# Reading the interface between a minibinder and LutR

The surface this binder covers is a stretch of helices on LutR, an HTH-type transcriptional regulator from Actinomycetes. It mixes charged and polar side chains with phenylalanine, leucine and several alanines.

Target sequence: MANSTAKTRRLAPSSYNHLRITSQEVEPEPPSRSGTSIDLTQKLLAFLAHSDILPGQRLPGERQLAEQLGVGRNVLREALKLLNILGFLEIRQGDGTFLTNKTSNLLPKIVEWGLFLGDHSIEALIEARSVLETTLVEMAAGTATPEDLIRIEQHYAFMQDAAARGDSARYAAADIAFHLSIAKASGNPVLEGVILNIRSLMQSWTDKVLSSDVNLCDSLALHLPILEAIKAQDQPAARQAMKDHMTVAVANLRRALGTLPPSQ

Starting minibinder, 83 residues: MAEIEKFGDALGKIIKKYDLSPKQKDALQDIVIGSTDYKGPGLEEKDLKESVKDLKKVLPEFEKAGNKELVEDLKEVIKKFSN

Here is the predicted structure of the unmutated complex.
């Protein structure tokens, strides 16, 4: 009795204050089987990455796959269900299990859960967005085609129109489209997919908290240097203009969430 | 260049060409924005067929407004991208 209390002291991170976990009776857990399913999930991902199975193709049947991986069928089935929930696989009832060809659906779910579980996640997500957008705009200034420039300018014009009418919702949608068109102009579809998911996740959050409290004309003014730098193919200027924009965006977010001191 | 990008470009040219009412501008701008490759977390990507369907849904409002040249341009975009 006395010896077990000293061994069970393990502190969970205190950052879970966003999570509404109602108190449950906390009981000692049996020896973990959940770690086996998670470990197999990573093993299965590694197997798929080294296989000849291409996106959209069918996986081997559960029996064959369990044999190849050296695991029980029940454990494999749980790992397959987890990968299906995460968007790596598509289970088609009566037809089999397929490797997904829509990888962009996966990252928002993982990031959304990270935000839900952590009370500092919105600031970390903003930082990740800032680093990626700054890099993407620098790349776009070097690689944007004339067609890319037309699209970027078009979305800037939509932002202009929304700002002139005080339409915060349309301004926010056009702002996202502006940044996504820059990401596409970077010529890197992997980074485009990553930032698309991050910004899509943040859209509803940012719309609810920031767009009603932000002077749209002031925000628009920070976007013009970005557009001009891309048109001039000036990578250092594009990087700096986006950095300046993101610095203001972080300050506005902190003010809206009550994390900044009152302005003097 | 992907077909959905060409669709967005064509519709963007129409928006710039005409002096649209705020309601008309909103309808077309929303479609162009929706044709960009952004969606909420876990949502399927909106594709060209859905964007064309959205344009078809707003066409009656433009027909009622009576700018026949605008309507013809919108119908041409629908025709070009409906295959």
């Amino acid at each position: 009795m006395a010896n077990s209390t000293a061994k069970t002291r393990r502190l969970a991170p205190s950052s879970y204050n966003h999570l509404r976990i109602t108190s449950q009776e906390v009981e000692p857990e049996p020896p973990s089987r959940s770690g086996t399913s998670i470990d197999l999930t990573q093993k299965l991902l590694a197997f798929l990455a080294h296989s000849d199975i291409l996106p959209g193709q069918r996986l081997p049947g559960e029996r064959q796959l369990a044999e190849q991986l050296g695991v029980g069928r029940n454990v494999l089935r749980e790992a397959l269900k987890l990968l299906n929930i995460l968007g790596f696989l598509e289970i088609r009832q009566g037809d089999g299990t397929f490797l997904t060809n829509k990888t962009s659906n996966l990252l928002p779910k993982i990031v959304e859960w990270g935000l839900f579980l952590g009370d500092h996640s919105i600031e970390a997500l903003i930082e990740a967005r800032s680093v990626l957008e700054t890099t993407l705009v620098e790349m776009a200034a070097g690689t944007a085609t004339p067609e890319d420039l037309i699209r970027i300018e078009q979305h800037y014009a939509f932002m202009q129109d929304a700002a002139a009418r005080g339409d915060s919702a349309r301004y926010a949608a056009a702002d996202i489209a502006f940044h996504l068109s820059i990401a596409k102009a970077s010529g890197n579809p992997v980074l485009e997919g990553v930032i698309l998911n991050i910004r899509s996740l943040m859209q509803s959050w940012t719309d609810k908290v920031l767009s009603s409290d932000v002077n749209l004309c002031d925000s628009l003014a920070l976007h013009l240097p970005i557009l001009e730098a891309i048109k001039a193919q000036d990578q250092p200027a594009a990087r700096q203009a986006m950095k300046d924009h993101m610095t203001v965006a972080v300050a506005n977010l902190r003010r809206a969430l009550g994390t900044l001191p009152p302005s003097q | 260049m992907a077909e959905i990008e060409k669709f967005g470009d064509a519709l963007g040219k129409i928006i710039k060409k005409y002096d649209l009412s705020p309601k008309q501008k909103d309808a077309l701008q929303d479609i162009v924005i929706g044709s960009t490759d952004y969606k909420g977390p876990g949502l399927e990507e909106k594709d060209l067929k859905e964007s064309v369907k959205d344009l078809k849904k707003v066409l009656p409002e433009f027909e009622k407004a009576g700018n026949k040249e605008l309507v013809e341009d919108l119908k041409e975009v629908i025709k070009k991208f409906s295959n």

All structures and binding effects here are computed, not measured. Each design adds substitutions to the parent, meaning the best design so far. Substitutions always refer to the binder.

## Design 1: M1E/L43Q

Problem: Is this binder improved by M1E/L43Q?

Solution: It appears so, with binding predicted to strengthen. Binder M1 lay against target E147 and R151, whereas E1 finds no lasting partner in this model. Loop position 43 has none before or after. The binder shifts, but the contacts do not explain the gain. Both substitutions are carried forward.

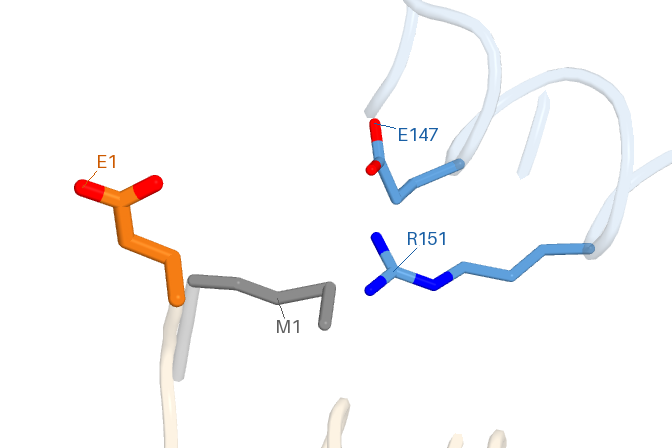
M1E beside target E147 and R151, with the old side chain gray, the new one orange and target residues blue. These views use one predicted model apiece and draw its polar contacts as dashes; some don't hold up in repeat predictions, and the text doesn't count them.

## Design 2: P22D/G40H/D47Q

Problem: Is P22D/G40H/D47Q a gain-of-affinity combination?

Solution: Yes, predicted affinity improves. In the binder's second helix, P22 had no regular partner, while D22 rests against target R165 and forms a salt bridge, a pairing of opposite charges. Binder H40 only grazes target N105 and P108, and position 47 stays out of the interface. The new bridge is a plausible cause, though it is not tested alone. This design becomes the parent.

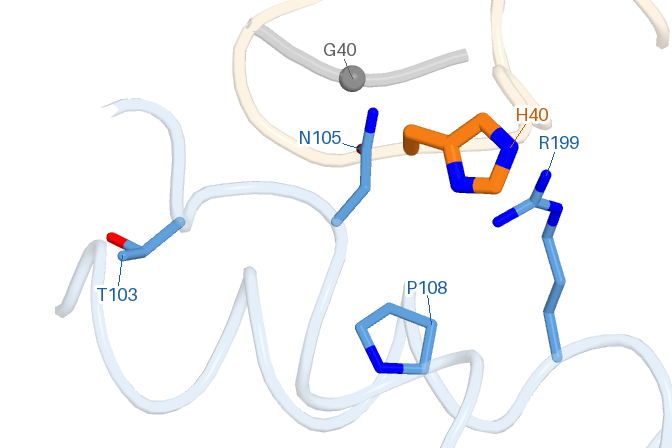
G40H with target T103, N105, P108 and R199.

## Design 3: I33H/K39D/P41T

Problem: Can I order I33H/K39D/P41T without worrying about losing binding?

Solution: No, binding is expected to drop sharply. Binder I33 sits on a nonpolar patch formed by target F158, A173, A174 and A177. The more polar histidine loses A177 as the binder moves. In the binder's loop, T41 gives up proline's contacts with target G193, L196 and N197, and D39 loses a faint contact with target R199. Any of these could contribute, and the parent stays.

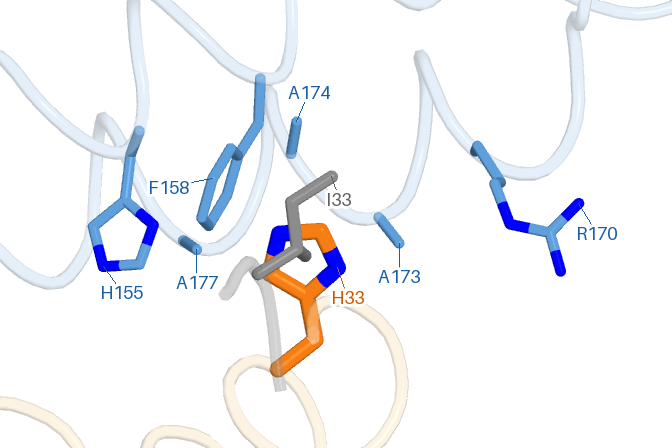
I33H among target F158, A173, A174 and A177.

## Design 4: I33E

Problem: If I33E went into the binder, would the complex be more or less stable?

Solution: Far less stable, by prediction. Glutamate still meets target F158 and hydrogen-bonds to target H155, but leaves the alanines. The binder shifts, and its T36 loses target H155 and A177. This lone substitution suggests that the patch needs a nonpolar partner: burying a charge means stripping away its water, a cost that a hydrogen bond may not repay.

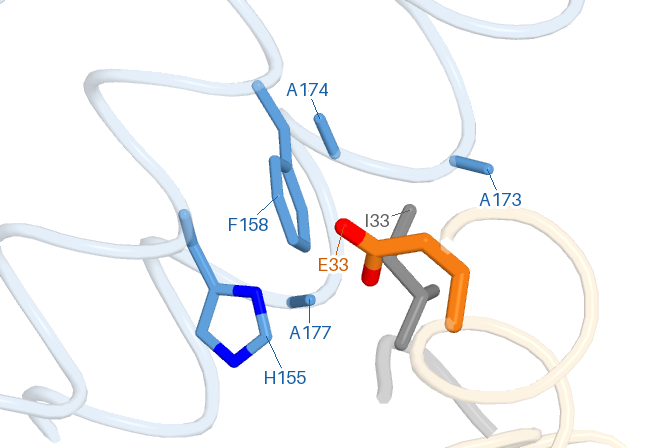
I33E with target H155, F158, A173, A174 and A177.

## Design 5: V32N/K39L

Problem: What is the verdict on V32N/K39L: tighter, looser or the same binding?

Solution: Much looser in the model. Like valine, binder N32 touches target F158, and it adds a hydrogen bond to target Q154. Yet the binder moves, and its T36 again loses target H155 and A177. Binder L39 skims target L196 but no longer R199. An amide probably suits the aromatic ring less well than valine does, although the two substitutions cannot be separated. Neither is kept.

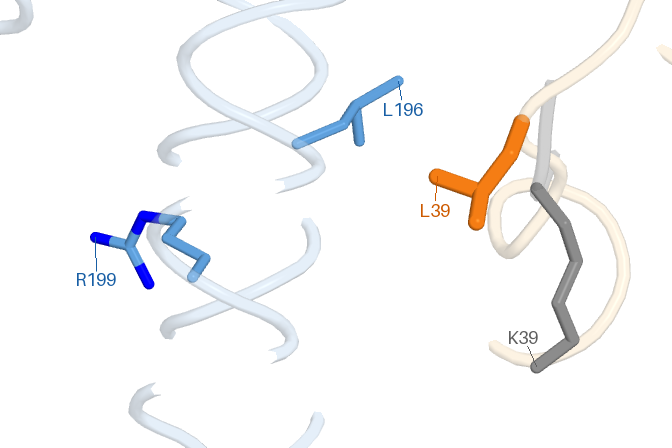
K39L near target L196 and R199.

## Design 6: E1Q/D9F/Q43H

Problem: Relative to the parent, is E1Q/D9F/Q43H a tighter or a looser binder?

Solution: Looser, as computed. In the current parent, binder E1 and D9 both form salt bridges with target R151. Their neutral replacements cannot: Q1 just brushes target E147, and F9 leans on target I150. Binder position 43 also loses a light touch on target N105. Lost charge pairing is the likeliest explanation, and the parent is retained.

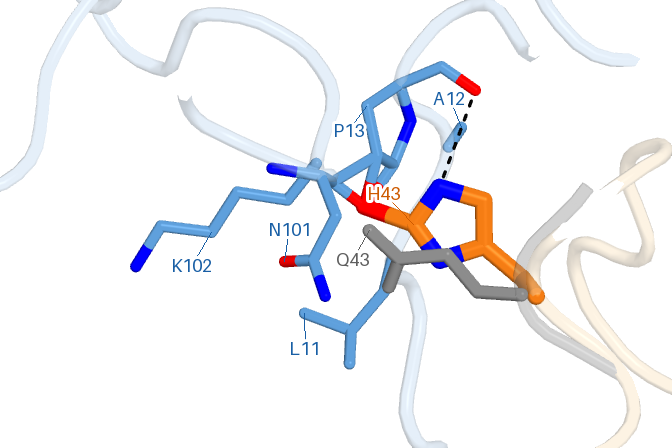
Q43H with target L11, A12, P13, N101 and K102, the old binder overlaid on the new pose.

## Design 7: E5Y/Y38D

Problem: Is this binder improved by E5Y/Y38D?

Solution: It appears not; predicted binding worsens. Binder Y5 lies along target R151 and K184 but lacks glutamate's salt bridge to R151. Binder Y38 had rested on target K184 and L196, hydrogen-bonding to the lysine, while the short D38 scarcely reaches L196. Neighbouring binder D37 also loses target L180. Either substitution may be responsible, and both are dropped.

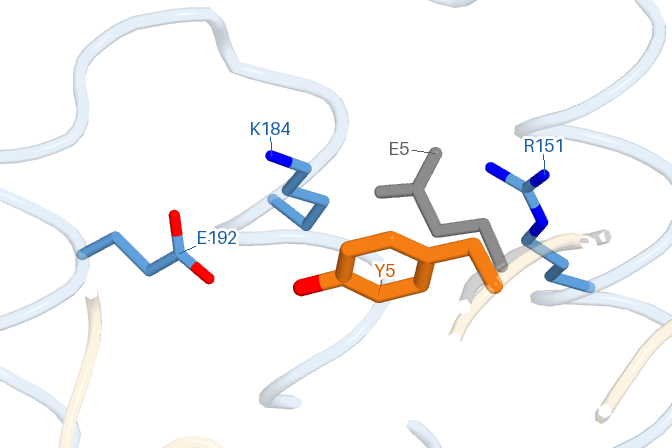
E5Y with target R151, K184 and E192.

## Design 8: D9Y/K39D

Problem: Is D9Y/K39D a gain-of-affinity pair?

Solution: No, it reduces modelled affinity. Binder position 9 trades its salt bridge with target R151 for contact with target I150 and a backbone hydrogen bond to target Q154. Binder position 39 loses its glancing contacts with target L196 and R199. As with D9F, a ring seems a poor exchange for the charge, though K39D may share the blame. The parent stands.

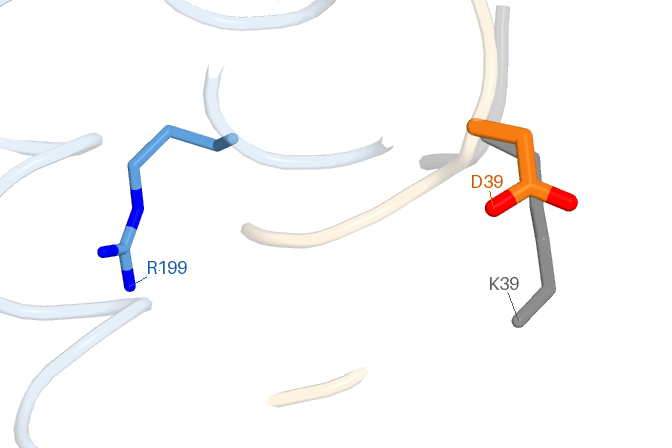
K39D beside target R199.

## Design 9: E1D

Problem: Can I order E1D without worrying about losing binding?

Solution: Yes, binding is predicted to hold about steady. Aspartate is shorter than glutamate but keeps the salt bridge to target R151, so this end of the binder apparently tolerates either length. With no clear gain, the parent keeps E1.

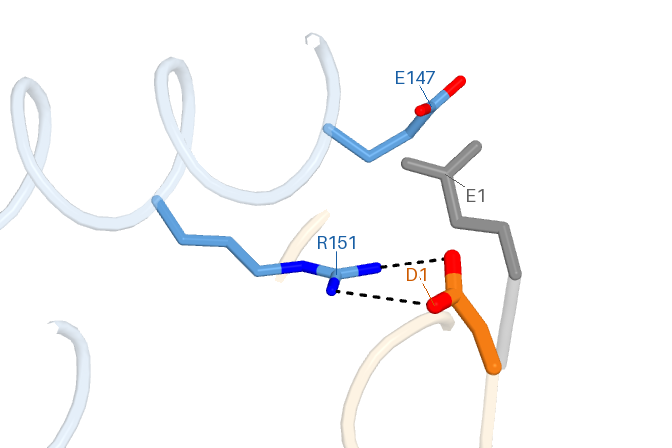
E1D with target E147 and R151.

## Design 10: Q29F

Problem: If Q29F went into the binder, would the complex be more or less stable?

Solution: Much less stable, according to the prediction. Binder Q29 both touches target F158 and hydrogen-bonds to target D161. Phenylalanine keeps F158 and reaches target R170 and A174, but cannot make that bond. The binder repositions, its I33 losing target A177 and its T36 losing target H155. The bulky ring seems to disturb more than it adds, so Q29 remains.

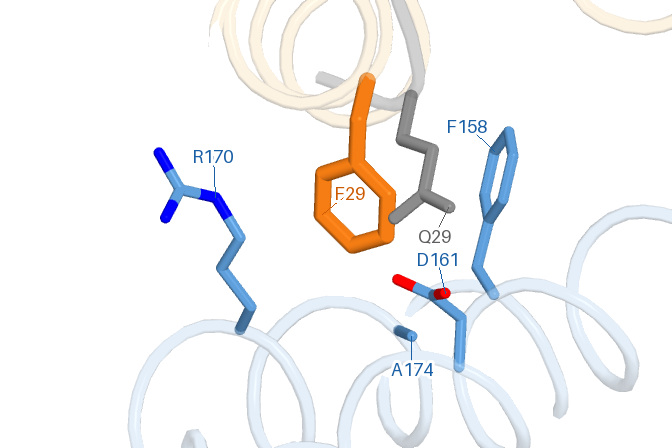
Q29F among target F158, D161, R170 and A174.

## Design 11: E5P

Problem: What is the verdict on E5P: tighter, looser or the same binding?

Solution: Looser, by prediction. Binder E5 lay against target R151 and paired with its charge, whereas proline hardly reaches it. Proline also lacks the backbone NH used in helical hydrogen bonding and may unsettle the first helix. The binder shifts, losing its E1 bridge to target R151, its I33 contact with target A177 and its T36 hydrogen bond to target H155. E5 is kept.

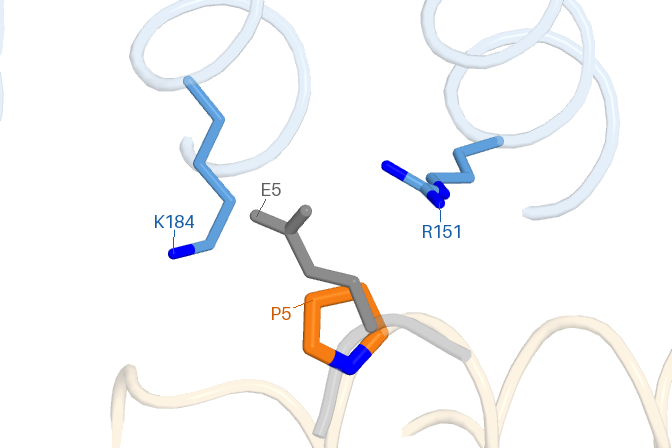
E5P near target R151 and K184.

## Design 12: G8A/D9L/Y38E

Problem: Relative to the parent, does G8A/D9L/Y38E bind more tightly or more loosely?

Solution: More loosely in the model. Binder A8, like glycine, only skims target Q154. Binder L9 meets target E147 and I150 and makes a backbone hydrogen bond with Q154, but forfeits the bridge to target R151. Binder E38 loses tyrosine's hold on target K184, and the binder moves. The result fits a preference for an acid at position 9, without isolating it. The parent is unchanged.

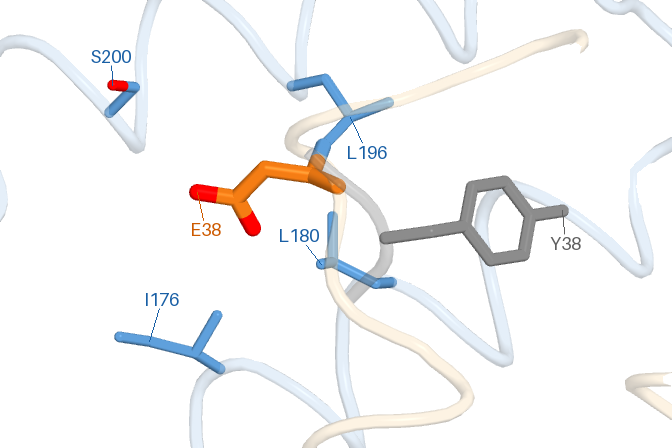
Y38E with target I176, L180, L196 and S200, the old binder overlaid on the new pose.

## Design 13: Y38L

Problem: Is this binder improved by Y38L?

Solution: It appears not; predicted binding is about the same. Leucine gives up tyrosine's hydrogen bond and packing with target K184 and merely grazes target L196, so those contacts look dispensable. The earlier losses involving Y38D and Y38E may instead reflect the added charge or the accompanying substitutions. The parent keeps Y38.

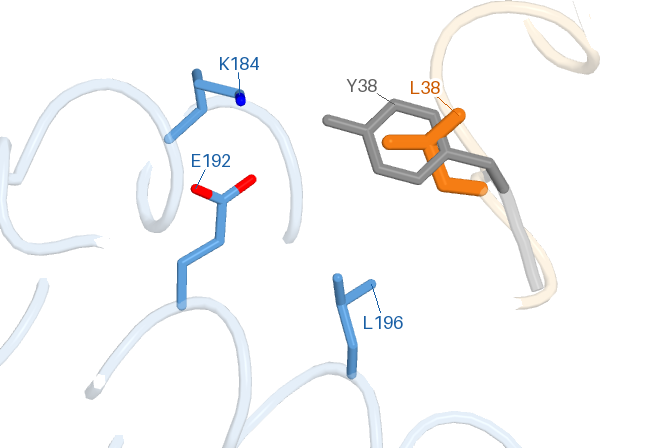
Y38L with target K184, E192 and L196.

## Design 14: Q29H

Problem: Is Q29H a gain-of-affinity substitution?

Solution: No, computed affinity falls. Histidine stays on target F158 but, although polar, misses the hydrogen bond to target D161. As with Q29F, binder I33 loses target A177 and binder T36 loses target H155. Glutamine's flexible amide probably fits here in a way that neither ring can, and it is retained.

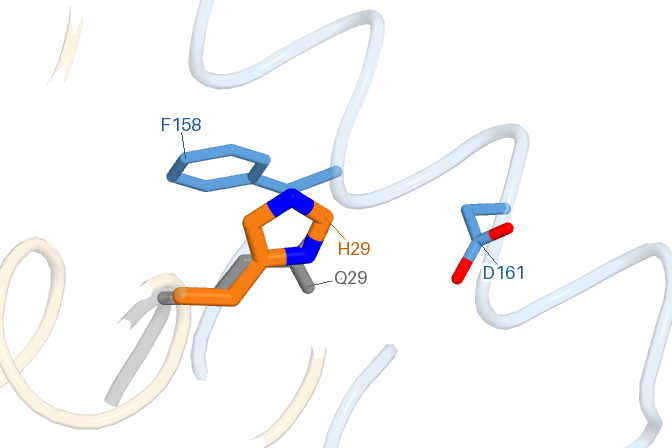
Q29H beside target F158 and D161.

## Design 15: D26Y/D37S

Problem: Can I order D26Y/D37S without worrying about losing binding?

Solution: No, a large drop is predicted. Binder D26 formed salt bridges with target R165 and R170. Tyrosine touches both and hydrogen-bonds to R165, but carries no charge. Binder D37 paired with target R199 and rested on target L180, while serine makes only faint contacts. Removing acids that face arginines probably explains the loss, though each one's share is unknown. Neither substitution is carried forward.

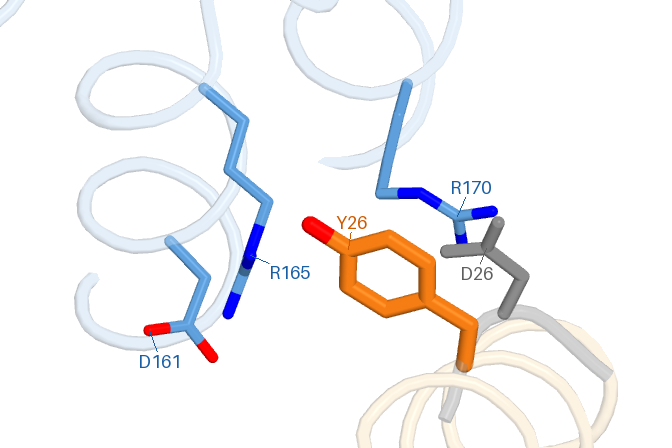
D26Y with target D161, R165 and R170.

## Design 16: E44P

Problem: If E44P went into the binder, would the complex be more or less stable?

Solution: More stable, as modelled. Position 44, in the binder's third helix, has no persistent target contact as either residue, yet binder T36 gains contact with target L180 and S181. The effect seems indirect. Proline is often well tolerated at the start of a helix, and here it may steady the preceding loop. E44P is kept.

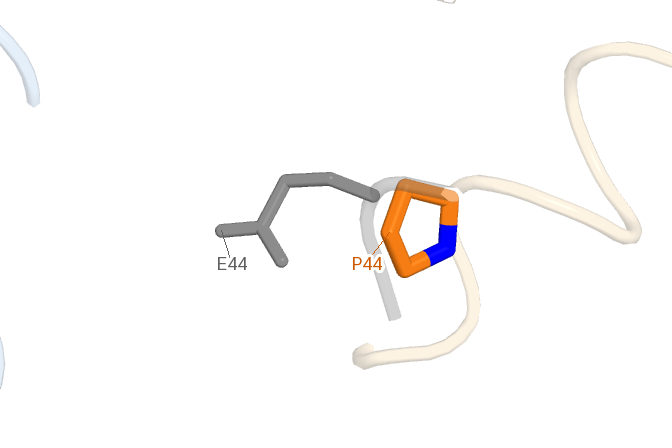
E44P, with no target residue near enough to be drawn.

## The resulting binder

Design 16 is the best overall, carrying M1E/P22D/G40H/L43Q/E44P/D47Q. It is predicted to bind far better than the starting design, and its interface is modelled with confidence.

Final sequence: EAEIEKFGDALGKIIKKYDLSDKQKDALQDIVIGSTDYKHPGQPEKQLKESVKDLKKVLPEFEKAGNKELVEDLKEVIKKFSN

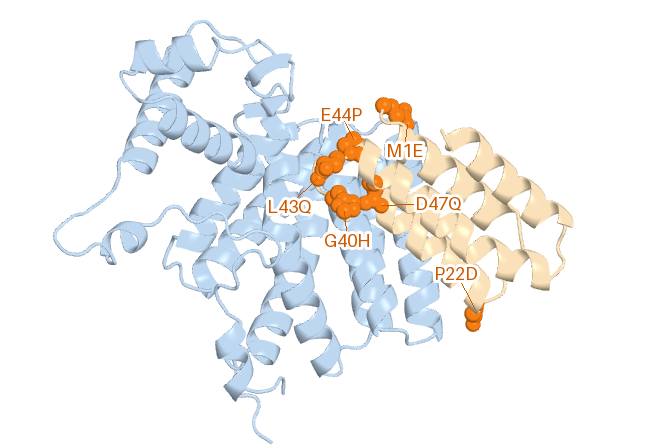
The whole final complex, with the target pale blue, the binder pale orange and side chains that differ from the start as orange spheres.

## What LutR wants from a binder

The predictions favor a nonpolar center. Binder I15, V32 and I33 gather on target F158, with I33 also covering target A173, A174 and A177. Beside them, neutral polar side chains make specific hydrogen bonds: binder Q29 to target D161, and binder T36 to target H155. Many of the designs predicted to bind worse disturb T36 without substituting it.

Around this center, the predictions favor acids facing the target's positive charges. Binder E1, E5 and D9 pair with target R151, and E5 also with target K184. Binder D22 and D26 meet target R165, binder D26 and D30 meet target R170, and binder D37 meets target R199. Aspartate serves about equally at position 1, as does leucine at 38, and proline is favored at 44, outside the direct contacts.

The predictions argue most directly against glutamate at binder position 33, a ring at 29 and proline at 5. With less certainty, because those substitutions came in combinations, they also discourage a polar residue at 32, an acid at 38, and trading the acids at 9, 26 or 37 for neutral side chains, even ones that make new contacts.